The site considered here, on a PEBP family protein from Methanomicrobia, poses a problem of mixed chemistry. Nonpolar and aromatic side chains lie beside loop backbone and charged groups of both signs, so a binder must cover greasy surface while compensating the polar groups it takes away from water. All structures and binding effects described here, however plausible, are computed predictions rather than measurements.

Target sequence: MKPLTVRISVKNLPPQYTCDGNNVSPALEVDGIEENGIASLALMMTDADAPGGGTFPHWLIWNMDVVSIVPENIPKDLTVSFPISAVQGKNAKGEIGYSGPCPPNGQAHRYEIKVYGLDTRLELAPGSEQEDLVKAMQGHVIQFGTTSVVYGR

Starting minibinder, 91 residues: MEKEIKELKKLVEQQMLIGKFSSEARGIAFMAIRLYEKDPNNKKIRELLLMALILFYEDMTEYFKKKGEMTEDDKEILRLAKKGIKELENS

Backbone model:
Amino acid sequence: MKPLTVRISVKNLPPQYTCDGNNVSPALEVDGIEENGIASLALMMTDADAPGGGTFPHWLIWNMDVVSIVPENIPKDLTVSFPISAVQGKNAKGEIGYSGPCPPNGQAHRYEIKVYGLDTRLELAPGSEQEDLVKAMQGHVIQFGTTSVVYGR
Amino acid sequence: MEKEIKELKKLVEQQMLIGKFSSEARGIAFMAIRLYEKDPNNKKIRELLLMALILFYEDMTEYFKKKGEMTEDDKEILRLAKKGIKELENS
Repeated sequence: MKPLTVRISVKNLPPQYTCDGNNVSPALEVDGIEENGIASLALMMTDADAPGGGTFPHWLIWNMDVVSIVPENIPKDLTVSFPISAVQGKNAKGEIGYSGPCPPNGQAHRYEIKVYGLDTRLELAPGSEQEDLVKAMQGHVIQFGTTSVVYGR
Repeated sequence: MEKEIKELKKLVEQQMLIGKFSSEARGIAFMAIRLYEKDPNNKKIRELLLMALILFYEDMTEYFKKKGEMTEDDKEILRLAKKGIKELENS
């Protein structure tokens, strides 16, 4: 297993990527991908400061094309074909795709973004939840990286 | 040796996927170190040790942030893990 370098251009997430703005996904850079072994990428974004410690998903996406740049504003569809191919799951609000940070007023939360390099495309139904995605990835993770952002209201 | 490497790989993957249980990250790092000491030139072992140390370092920094203050022992543990990561990345 080898590390991935996951980067987002900001430490403090701008409001446009949150419930206080356009609520669209930010762009991400993924360096160190070993393309000879990686068949797909997957990503989970969770609230690290929520009760339950990471079981509050803001974004579940898998079977992504192997790309070094994940564009911003991924469409909130079960299956995506543009700007990249991907399949998306149900977030903690019961919605498909990205739902941005929306911590209680007066609080700042840390959001962890985990990126997985997988040796296969997953046979996992669109709209699946975090637990299903975790189970489907077992035995397939060959690269991993993480980053975090902070957002406070 | 191959069985132990396979077991270590499973444990590292579980930590990546479910890694909210920080007490396991320490045990995985120690297992990786023991395998590394037996066969320090094994490329698979070096890669798993690097990842185990990264996971351990991230778990410990979160633990100490929530604890509010770090003792000098806490700082030394983090320094040693960070050193190991840099050495393995450069090798």

The binder engages mainly through helices 1 and 3. On helix 1, Glu13 hydrogen-bonds to the target backbone at Gly139, His140 and Val141, while Met16 and Leu17 cover nearby side chains. On helix 3, Met51, Ile54 and Leu55 lie over a patch formed by target Pro3 and Phe144, and Glu62 pairs with target Arg110. Each candidate is built on, and compared with, the best design so far, called the incumbent.

Per the model, I18T, G27A and G84L together probably leave recognition of the target intact. On binder helix 1, Ile18 rests against target Val134, whereas the smaller threonine only grazes Val134 and Lys114. Binder positions 27 and 84 have no lasting target contact before or after. The hydrophobic contact at position 18 therefore seems dispensable, but without a gain the starting design remains the incumbent.

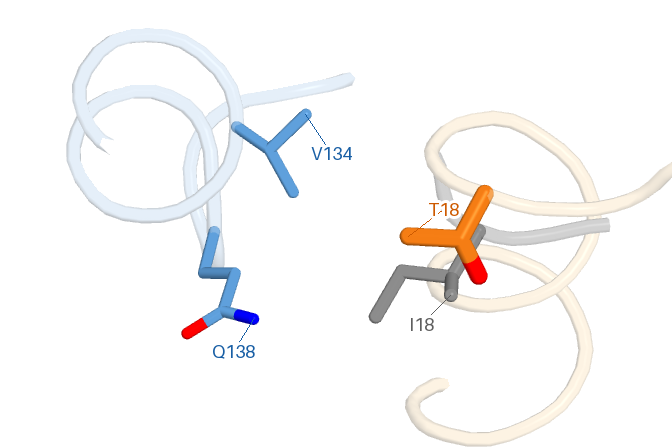
The I18T site with target Val134 and Gln138, showing the old side chain in gray, the new one in orange and target residues in blue. The close-ups each come from a single predicted structure, whose polar contacts are dashed; the discussion ignores those that don't recur across predictions.

The combination of L17V, G19K and I54N appears severely detrimental to predicted binding, and no reliable complex is obtained. In the incumbent, Leu17 nestles among target Tyr116, Val134, Met137 and Gln138, Gly19 skims target Lys114, and Ile54 covers target Pro3. Valine shortens the first contact, lysine could bring like charges together, and asparagine makes a nonpolar contact polar. Any of these might cause the loss.

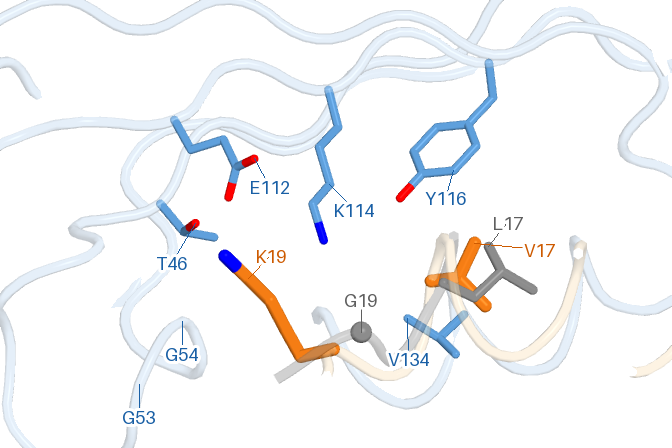
L17V and G19K laid onto the incumbent's pose, with target residues including Glu112, Lys114, Tyr116 and Val134.

With E13Q, K20L and E58L, the binder is predicted to hold the target far less firmly, and its placement becomes uncertain. Binder Lys20 originally meets target Gly53, and Glu58 only brushes target Thr146. Binder Glu13 is the likelier source of the loss: a carboxylate suits backbone NH groups, and glutamine removes the charge and turns an acceptor into a donor. This candidate does not isolate that effect, however.

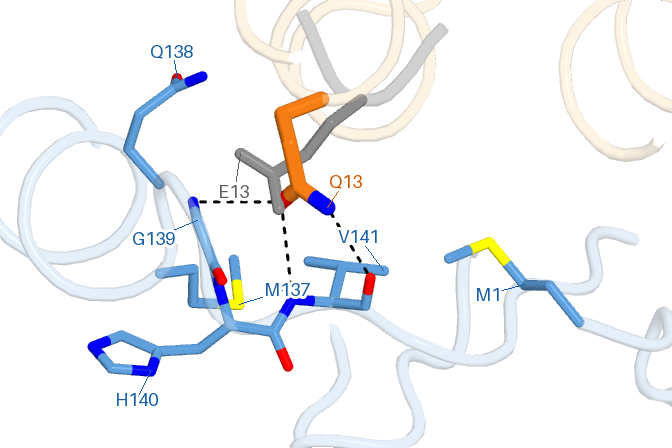
E13Q beside target Met1 and the segment from Met137 to Val141.

V12K alone, according to the model, probably impairs recognition greatly, leaving no dependable binding mode. Val12, on binder helix 1, makes only glancing contact with target Met1, so its contacts do not explain the result. A long, charged side chain may disturb the binder's own packing next to Glu13.

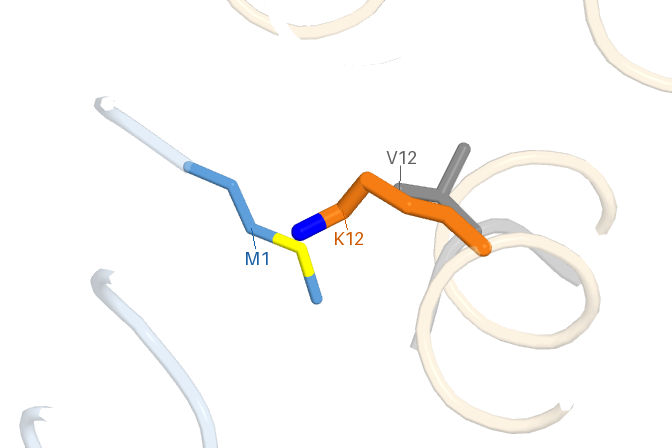
V12K superimposed on the incumbent's pose, with target Met1.

E13D, M16I and I54N together appear highly detrimental in the calculation, which cannot settle on a complex. Aspartate keeps the charge of binder Glu13 but may be too short to reach the target loop. Binder Met16 lies against target Met1 and Phe144, where a β-branched isoleucine may fit poorly, and asparagine again replaces the nonpolar partner of target Pro3. The individual contributions cannot be separated.

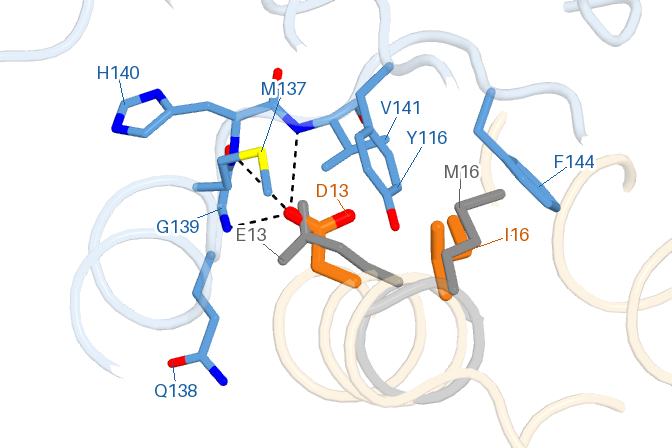
E13D and M16I with target Tyr116, Phe144 and residues Met137 to Val141.

Carrying I5L, L17I and M60F, the binder is expected to hold the target much less firmly, and no trustworthy pose emerges. Of the replaced binder residues, only Leu17 steadily touches the target. Isoleucine, like the earlier valine, branches close to the backbone, which suggests that the surface around target Tyr116 and Met137 prefers the shape of leucine. Disruption within the binder by the other substitutions is also possible.

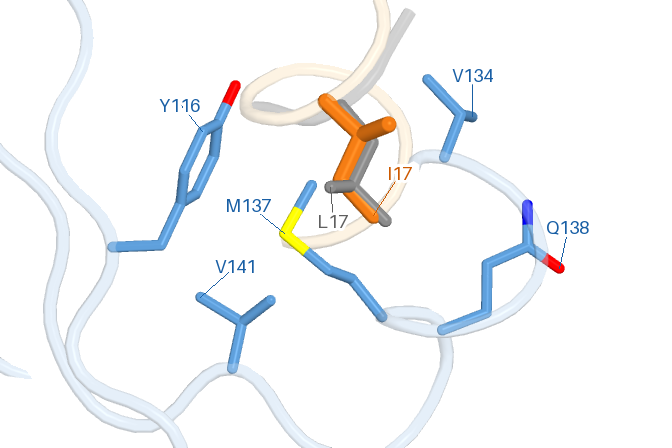
L17I among target Tyr116, Val134, Met137, Gln138 and Val141.

The model indicates that F56L probably leaves recognition unchanged. Although position 56 lies on binder helix 3, neither phenylalanine nor leucine makes a persistent target contact there, and the side chain stays hydrophobic. The substitution is not kept.

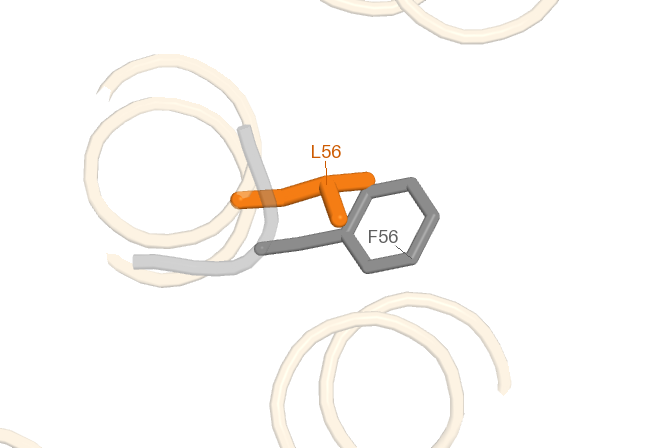
The F56L site, with no target residue near enough to be drawn.

M16R appears strongly detrimental to modelled binding, and the binder can no longer be placed with confidence. Binder Met16 fits its flexible, nonpolar side chain against target Met1 and Phe144, while its backbone hydrogen-bonds to target Tyr116. Arginine presumably forces a bulky, well-hydrated charge into this hydrophobic contact. Here the loss can be assigned to a single substitution.

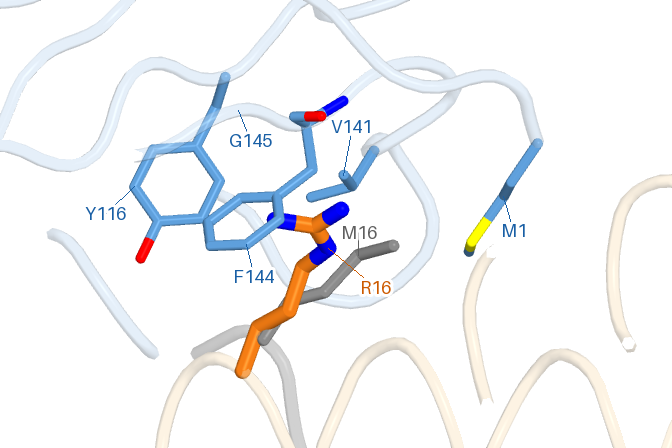
M16R overlaid on the incumbent's pose, with target Met1, Tyr116, Val141, Phe144 and Gly145.

With K20E, I54T and K66Y, the binder holds the target less firmly in the prediction. Binder loop residue 20 goes from resting on target Gly53 to skimming Gly52 and Gly53. Binder Thr54 gives up the contact with target Pro3, and residue 66 trades a marginal contact with target Ala48 for one with Arg110. New packing, of binder Met16 on target Val141 and binder Phe21 on target Arg110, apparently does not compensate. The incumbent stands.

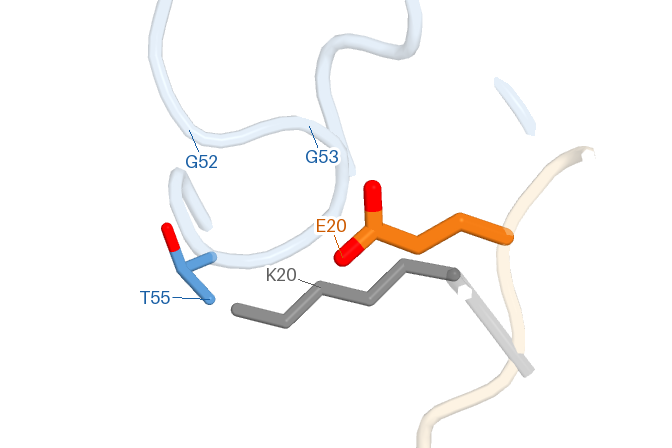
K20E next to target Gly52, Gly53 and Thr55.

Per the model, K9Q with E62N probably preserves recognition at about the same level. Binder residue 9 loosens its contact with target Met1, and Asn62 replaces the salt bridge to target Arg110 with a hydrogen bond. Elsewhere, binder Glu58 settles against target Thr146, and binder Glu13 loses its hydrogen bond to target Val141. A neutral polar partner for Arg110 thus seems tolerable in this setting, but neither substitution is retained.

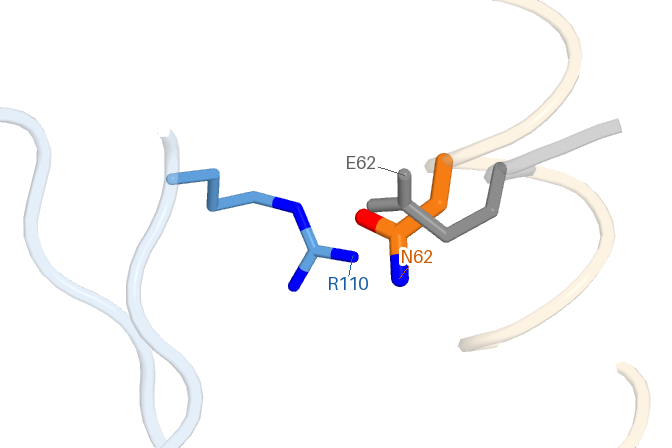
E62N and target Arg110.

The set E13L, L50Y and E62Q appears very damaging to computed binding, with no credible complex. Leucine cannot form the side-chain hydrogen bonds that binder Glu13 makes to the target loop. Tyrosine also adds bulk where binder Leu50 lightly touches target Pro3, and glutamine removes the charge facing target Arg110. Since a neutral residue at 62 is tolerated in the preceding candidate, suspicion falls mainly on the other two changes.

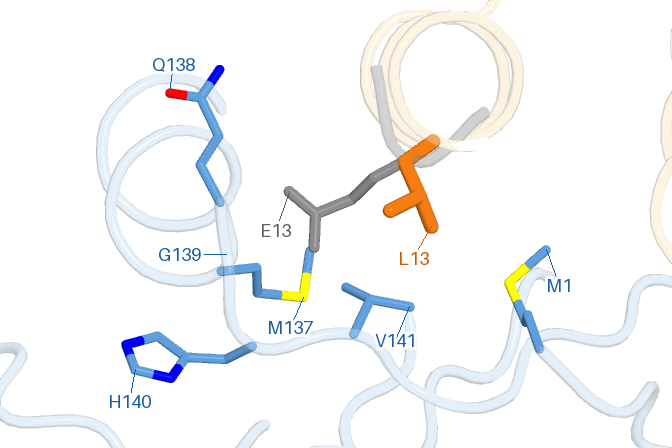
E13L with target Met1 and residues Met137 to Val141.

With E13L alone, the binder is predicted to hold the target far less firmly, again without a well-defined pose. This substitution is therefore sufficient for a large loss. Leucine could in principle still pack against target Met1 and Val141, so the likely deficit is hydrogen bonding to the target backbone from Gly139 to Val141.

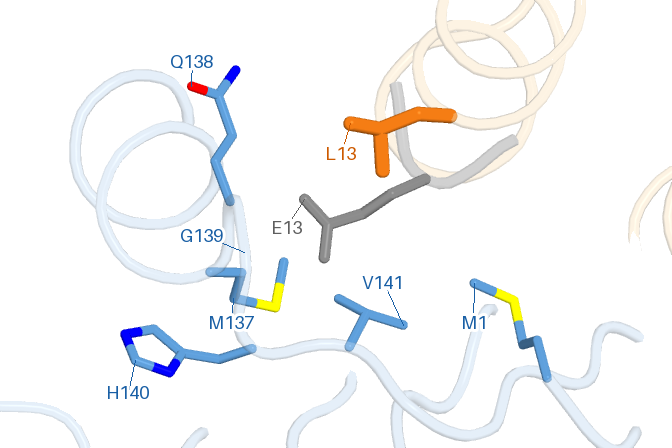
The single substitution E13L, with target residues including Gly139, His140 and Val141.

K65R, by the model's estimate, probably enhances recognition of the target. Lys65 on binder helix 3 has no stable target contact, whereas arginine forms a salt bridge with target Asp49 and lies against target Arg110. Its longer reach and flat guanidinium group, which can stack on another arginine despite the shared charge, may explain the gain. Binder Lys66 also acquires a hydrogen bond to the backbone of target Ala48, although binder Glu62 now sits near the like-charged Asp49. This candidate becomes the incumbent.

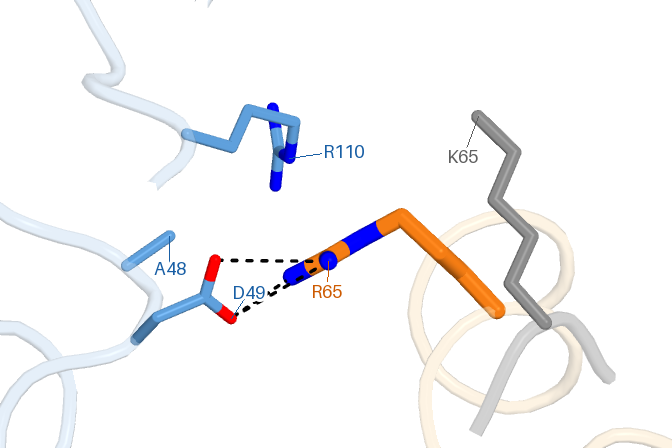
K65R with target Ala48, Asp49 and Arg110.

Adding F21S and K86E appears beneficial to predicted binding. Neither binder position, 21 in a loop or 86 on helix 4, keeps contact with the target before or after, so the contacts offer no explanation. An effect on loop conformation or overall charge is conceivable. Both substitutions are carried forward with K65R.

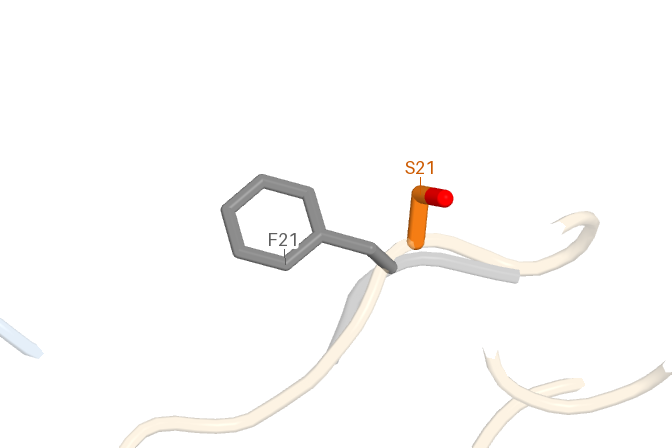
The F21S site, where no target residue lies close enough to be shown.

With I18E, E58D and D73E, the binder is computed to hold the target more firmly. Binder Glu18 leans on target Val134 as isoleucine does, presumably through its methylene groups. The shorter Asp58 largely withdraws from target Thr146, and binder position 73 stays out of contact. No new interaction accounts for the gain, and no single substitution can take the credit. All three enter the incumbent.

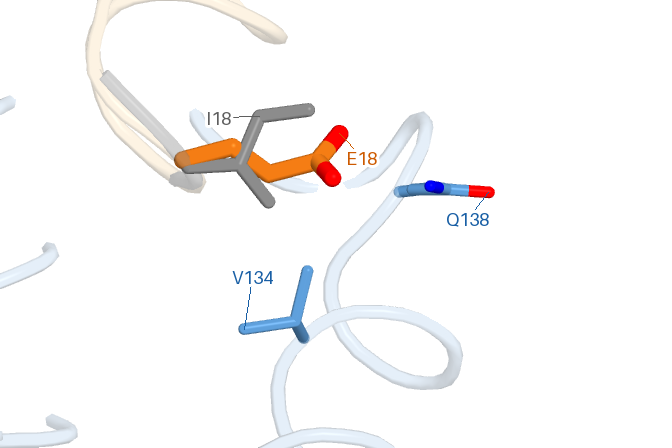
I18E beside target Val134 and Gln138.

Per the model, E13N with I54F probably impairs recognition severely. Binder Asn13 loses the hydrogen bonds and packing that glutamate makes with the target loop, keeping only a faint contact with target Met1. Binder Phe54 spreads from target Pro3 onto Phe144 and Gly145, but the wider coverage evidently does not rescue the design. Among other shifts, binder Asp58 approaches the like-charged target Glu112, and binder Glu47 stops resting on target Lys2. The loss at position 13 is the most plausible cause, in line with every other replacement there, and neither substitution is kept.

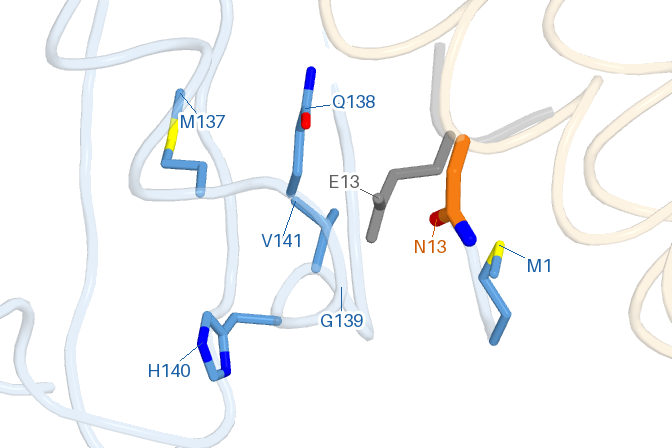
E13N with target Met1 and the stretch from Met137 to Val141.

The best design overall carries I18E, F21S, E58D, K65R, D73E and K86E. It is predicted to bind far better than the starting design, and its interface is modelled with confidence.

Final sequence: MEKEIKELKKLVEQQMLEGKSSSEARGIAFMAIRLYEKDPNNKKIRELLLMALILFYDDMTEYFRKKGEMTEEDKEILRLAKKGIEELENS

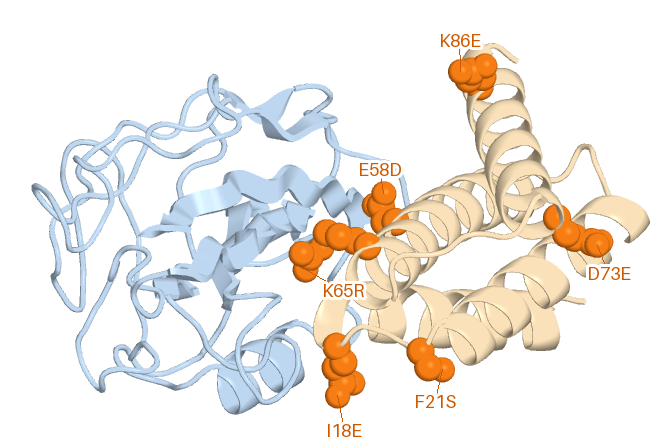
The whole final complex, with the target in pale blue, the binder in pale orange and side chains that differ from the start as orange spheres.

The predictions favor a binder that presents a full-length glutamate at position 13 to the target backbone from Gly139 to Val141. Beside it, they favor methionine at 16 against target Met1 and Phe144, valine at 12 and, on less direct evidence, leucine at 17 against target Tyr116 and Met137. Binder position 18 is more permissive. On helix 3, the favored design covers the target's Pro3 and Phe144 patch with nonpolar Leu50, Met51, Ile54 and Leu55, though none of these is tested alone. Charge pairs complete the interface: binder Arg65 with target Asp49, the one gain traced to a single substitution, then binder Glu47 with target Lys2 and binder Glu62 with target Arg110, where a neutral hydrogen-bonding residue may also serve.

The predictions most clearly disfavor leucine at binder position 13, lysine at 12 and arginine at 16. Evidence from combined substitutions also argues against shortening or neutralizing Glu13, placing β-branched side chains at 16 or 17, and making position 54 polar.